Biochemist: A tryptophan stands out at this site, on a target helix near a phenylalanine. The target is a macro domain-containing protein, and the binder is an 80-residue minibinder.

Target sequence: MIQYKIGDLVDALKSGEVSSIGHQANCFNTMNSGVAKAIRLAFPNAYEADCLTEKGDKAKLGKLTCVEYERDDETVGLIYNLYGQYNYGYDAKGYTNYEALRGALLNMRIDLETAVSFGGEDWKKVGFPKIGAGLGGGDWDTIARIIEDTFEGYDVTVYTLQ

Starting binder: MKEKIKEILEELEELEKKKGIKSLAGYPFLYSGEIIEPPNLDFIKDEKDRKEYKKILKRLNGLIITPFELRFIYREEKKK

How do they meet?

Structural biologist: The binder's third helix lies against target W123, F118 and their neighbours, while its loops cover target L52, K63 and L64. Every structure here, and every gain, loss or unchanged result, is a computed estimate rather than a measurement.

Biochemist: What does S to D at position 32 of the binder do?

Structural biologist: It is predicted to be advantageous. This loop residue still rests against target K63 and adds a hydrogen bond to target N107, although binder E69 loses contact with target F118. A carboxylate plausibly suits a spot between a lysine and an amide donor. This mutant becomes the best design so far.

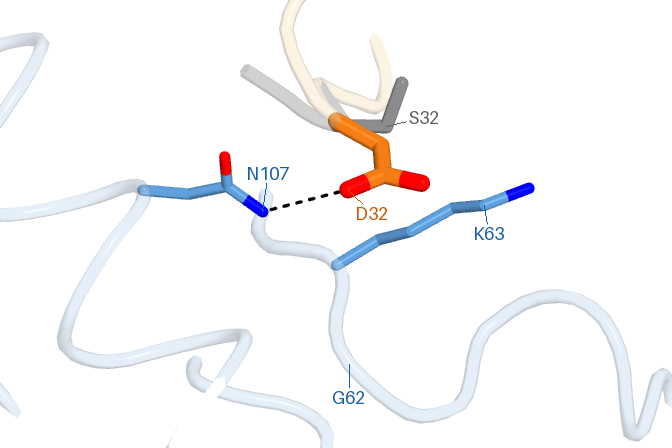
S to D at position 32, with the old side chain gray, the new one orange, and target G62, K63 and N107 blue. Here and below, any dashes link polar atoms that lie close in one sampled model; the text goes by what most predictions agree on, which may be fewer bonds.

Biochemist: Building on that, what about F to N at position 68?

Structural biologist: That is predicted to be severely damaging. Binder F68, on the third helix, nestles among target L78, T114, A115, F118 and W123. With asparagine, the binder cannot be placed reliably. A small polar amide probably cannot fill that largely hydrophobic pocket, so F68 stays.

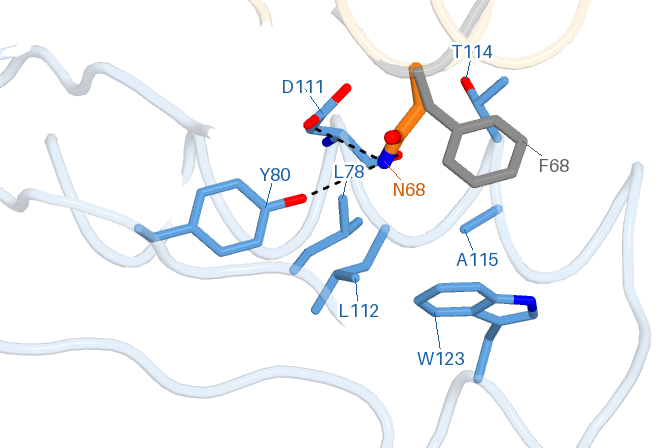
F to N at position 68, with target residues including L78, T114, A115 and W123.

Biochemist: And F to S at position 29?

Structural biologist: The substitution is predicted to be damaging and is dropped. The phenylalanine only grazes target L64 and T65, and serine still grazes L64, so local contacts explain little. Other interactions shift both ways, with binder D32 losing its hydrogen bond to target N107. Perhaps the ring helps shape the loop.

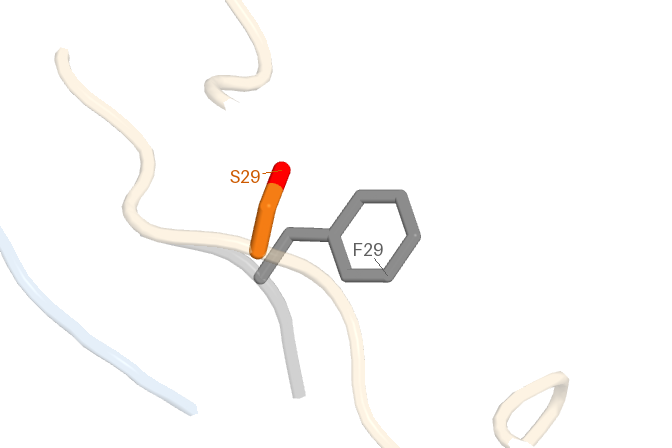
F to S at position 29, with no target residue near enough to draw.

Biochemist: How does L to W at position 24 fare?

Structural biologist: It is predicted to be tolerated, with essentially no change. Leucine just brushes target L52, whereas tryptophan lies against both L52 and E48. The extra contact brings no evident benefit, and the best design so far keeps leucine.

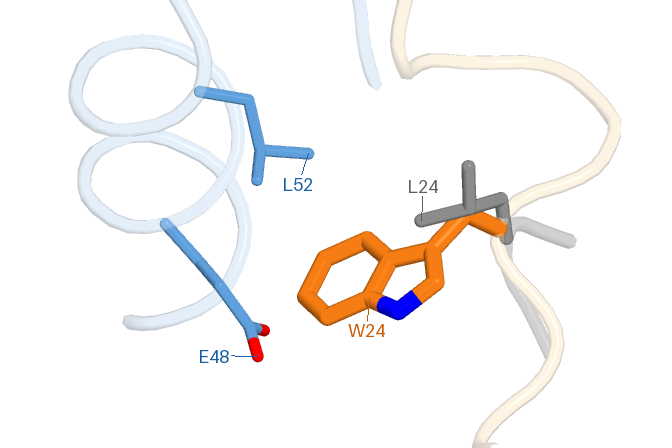
L to W at position 24, beside target E48 and L52.

Biochemist: Suppose D to K at position 32 comes with F to L at position 43.

Structural biologist: Together they are predicted to be very damaging. Beforehand, binder D32 touches target K63 and N107, and binder F43 covers target L52. The mutant has no dependable bound arrangement. Lysine may repel K63, and leucine may cover L52 less well, but their effects cannot be separated. Neither is kept.

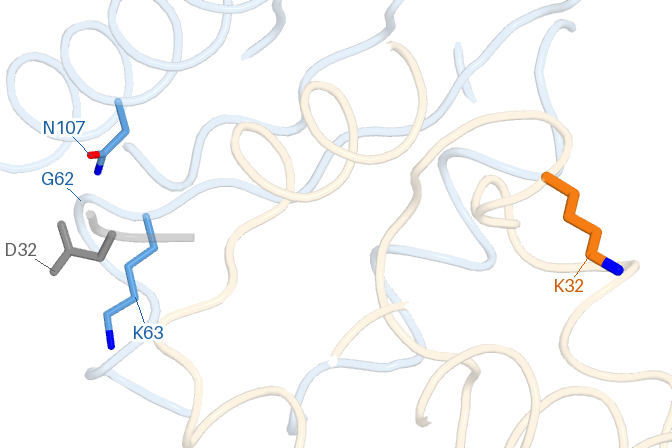
D to K at position 32, with the mutant overlaid on the earlier pose near target G62, K63 and N107.

Biochemist: What about F to L at position 29 with P to Y at position 38?

Structural biologist: This pair is predicted to be severely damaging and is discarded. Binder F29 had only glancing contacts, while binder P38 lay against target L52. No trustworthy complex emerges afterwards. Losing proline's rigidity could unsettle the loop, though either substitution might be responsible.

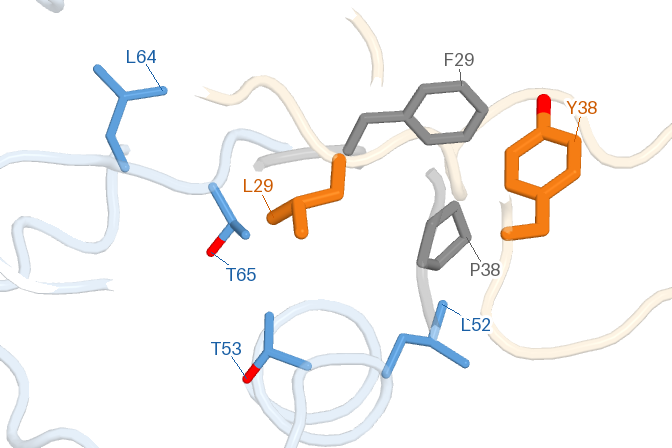
F to L at position 29 and P to Y at position 38, with target L52, T53, L64 and T65.

Biochemist: And F to K at position 68?

Structural biologist: Lysine is predicted to be highly damaging. The aromatic packing around target A115 and W123 gives way to an uncertain placement of the whole binder. Burying a charge is costly, and both this mutant and the asparagine one suggest that the pocket needs hydrophobic bulk. Phenylalanine remains.

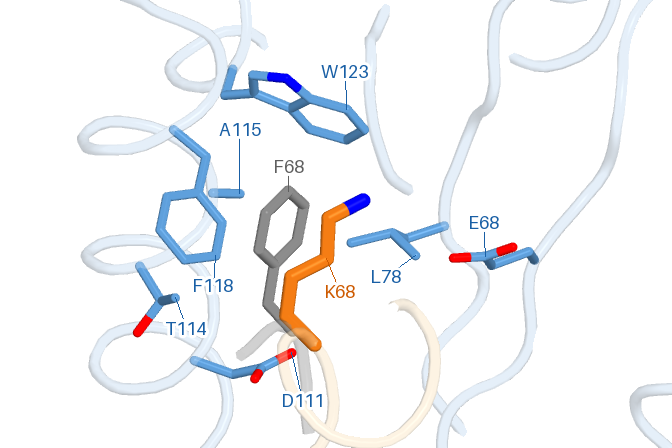
F to K at position 68, with target residues including L78, A115, F118 and W123.

Biochemist: What happens with Y to W at position 31 plus R to H at position 71?

Structural biologist: The combination is predicted to be advantageous. Binder W31 retains tyrosine's backbone hydrogen bond with target L64 and its packing against L64 and N107, and the larger ring also reaches target I110 and D111. On the third helix, H71 gives up arginine's salt bridges to target E68 and D111. It still touches E68, meets target V67 and hydrogen-bonds to the backbone of target C66. Broader packing may explain the gain, but neither substitution can take sole credit. Both join D32 in the best design so far.

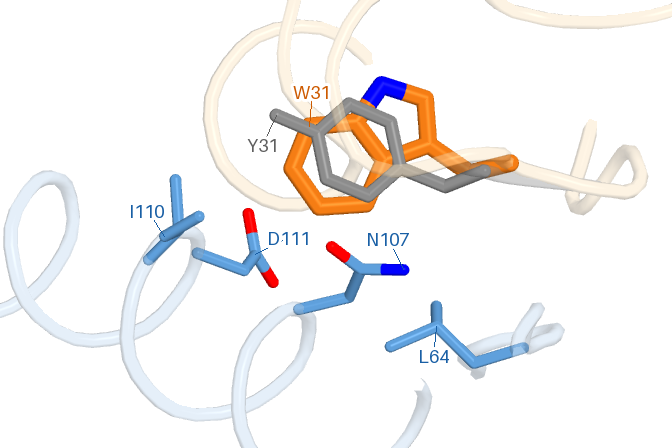
Y to W at position 31, with target L64, N107, I110 and D111.

Biochemist: From there, what of L to E at position 30 and D to T at position 32?

Structural biologist: They are predicted to be strongly damaging. Binder L30 fits among target T53, K60, K63, T65 and Y83, whereas glutamate contacts only K63, albeit with a salt bridge. Binder T32 makes no persistent contact, and binder E37 loses its own salt bridge to K63. The new charge pair apparently cannot offset these losses, so both substitutions are dropped.

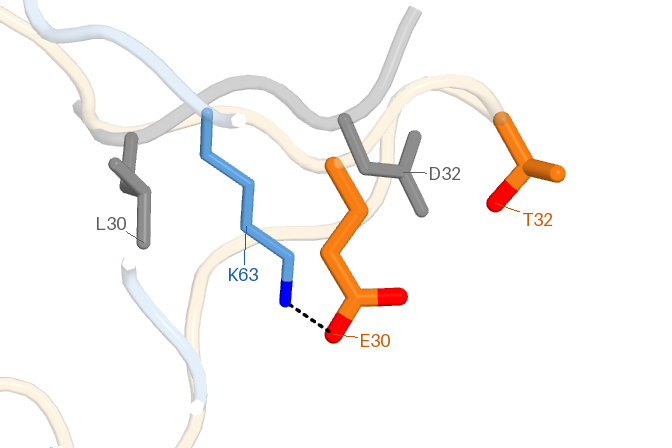
L to E at position 30 and D to T at position 32 near target K63, with the old binder overlaid on the new pose.

Biochemist: How about L to F at position 30 with E to K at position 69?

Structural biologist: That mutant is predicted to be very damaging and is set aside. Binder L30 had occupied the patch by target Y83, and binder E69 had leaned on target T114 and F118. The new complex is too uncertain to read contacts from. The ring may fit poorly, the charge reversal may be unfavorable, or both.

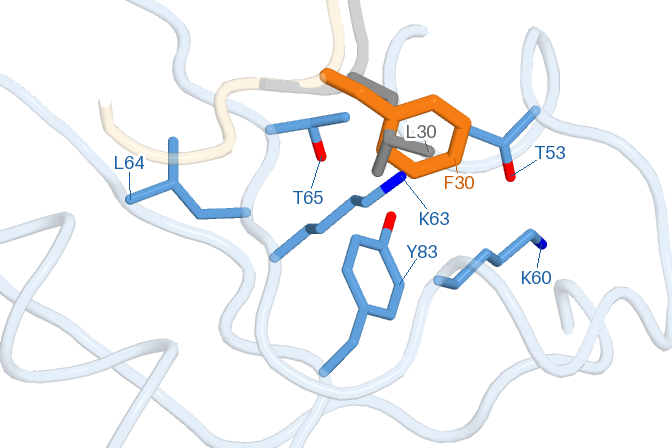
L to F at position 30, among target T53, K60, K63, L64, T65 and Y83.

Biochemist: And F to R at position 72?

Structural biologist: Arginine is predicted to be advantageous. Both side chains reach from the third helix to target F118, so the contacts don't explain the gain. Arginine can lie against an aromatic ring while remaining hydrated, which might help here. R72 is carried into the best design so far.

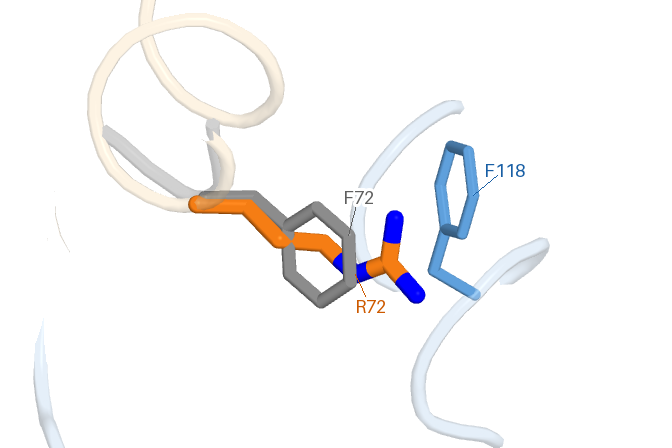
F to R at position 72, beside target F118.

Biochemist: What follows from P to W at position 28 with L to T at position 30?

Structural biologist: The pair is predicted to be severely damaging. Binder W28 touches target A49, L52 and V67, just as proline does. However, binder T30 retains only target K63 from leucine's patch, and binder F29 loses target L52. Reduced packing at position 30 is a plausible cause, though tryptophan could also distort the loop. Neither is retained.

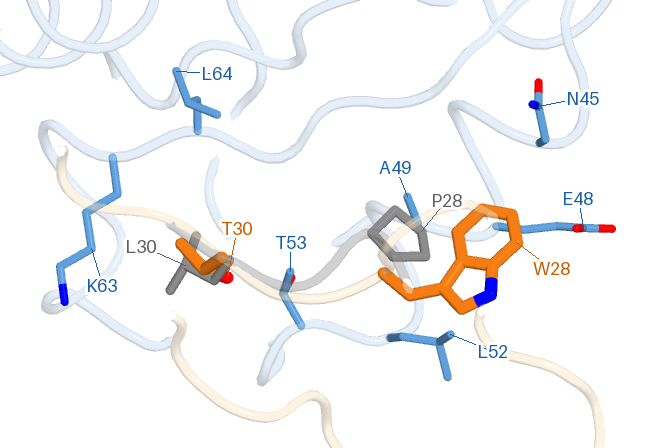
P to W at position 28 and L to T at position 30, with target residues including A49, L52, T53 and K63.

Biochemist: What does G to L at position 33 do?

Structural biologist: It is predicted to be highly damaging. Glycine only skims target N107 and I110, while leucine packs against I110 and makes a backbone hydrogen bond to N107. Yet binder P28, F29 and L30 lose contact with target V67, L52 and T65, respectively. Glycine probably permits a loop shape that seats those neighbours, and it stays.

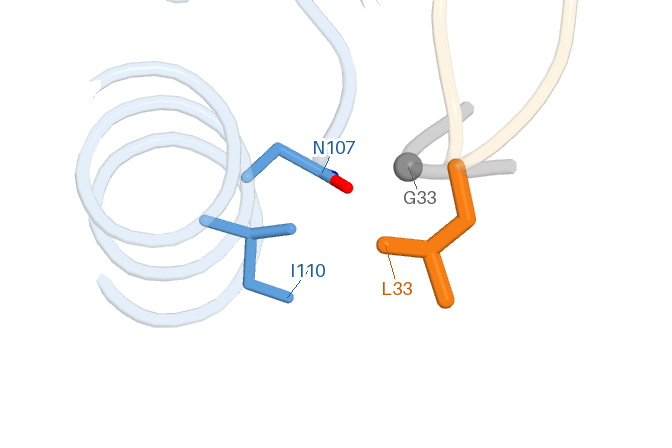
G to L at position 33, near target N107 and I110.

Biochemist: And P to E at position 28 together with R to P at position 75?

Structural biologist: These are predicted to be very damaging. Binder P28 had a hydrophobic seat, and binder R75 touched target V76 and formed a salt bridge with target E68. The mutant finds no convincing placement. Glutamate brings charge to a nonpolar patch, and proline removes a charge and may disrupt the helix. Either could matter, and both are dropped.

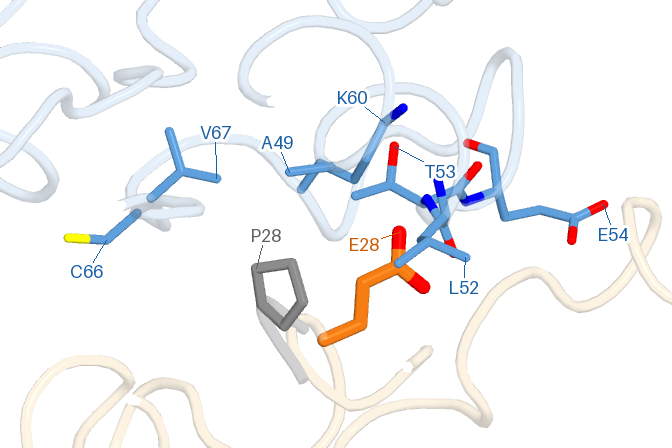
P to E at position 28, with the mutant overlaid on the earlier pose near target residues including A49, L52 and V67.

Biochemist: What about P to D at position 28 with P to L at position 39?

Structural biologist: This mutant is predicted to be strongly damaging and is not kept. Binder D28 still touches target A49 and V67 but trades L52 for C66. Where binder P39 just brushed target L52, leucine forms a backbone hydrogen bond with it and touches target E54. Amid other gains and losses, binder F29 leaves L52 and binder D32 loses its backbone bond to target N107. Charge at position 28, or the loss of proline rigidity, may outweigh the new contacts.

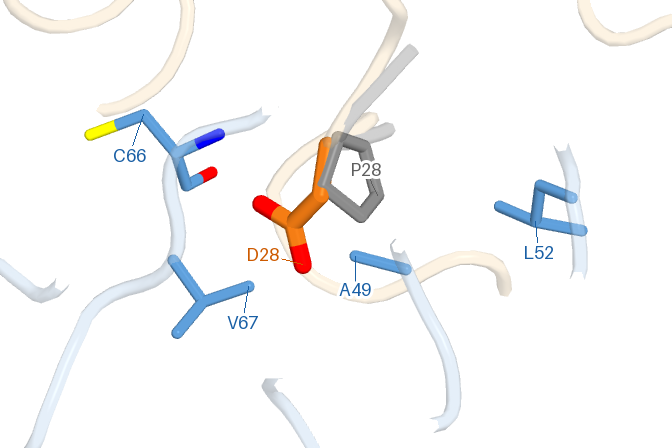
P to D at position 28, with target A49, L52, C66 and V67.

Biochemist: Which design is best overall?

Structural biologist: The one combining Y to W at position 31, S to D at position 32, R to H at position 71 and F to R at position 72. It is predicted to be far better than the start, with a confidently modelled interface.

Final binder: MKEKIKEILEELEELEKKKGIKSLAGYPFLWDGEIIEPPNLDFIKDEKDRKEYKKILKRLNGLIITPFELHRIYREEKKK

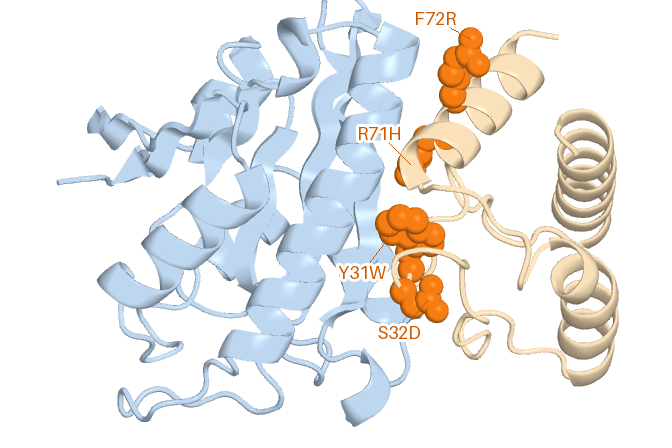
The final complex, with the target pale blue, the binder pale orange and the side chains that differ from the start as orange spheres.

Biochemist: So what does this target want from a binder?

Structural biologist: The predictions favor a hydrophobic ring at binder position 68, in the pocket by target W123. Along the same helix, they favor arginine at 72 against target F118, with binder H71 and R75 beside target E68.

In the binder's loop, they favor proline at 28 and leucine at 30 for nonpolar packing, phenylalanine at 29, a large aromatic at 31 with its backbone paired to target L64, aspartate at 32 near target K63 and N107, and glycine at 33. The preferences at 28, 30, 31, 71 and 75 are less certain because they rest on paired substitutions.

They disfavor polar or charged residues at 68, bulk at 33 and, more tentatively, acids at 28 or 30 and the removal of loop prolines. They also argue against adding a local contact at the expense of the loop's existing packing.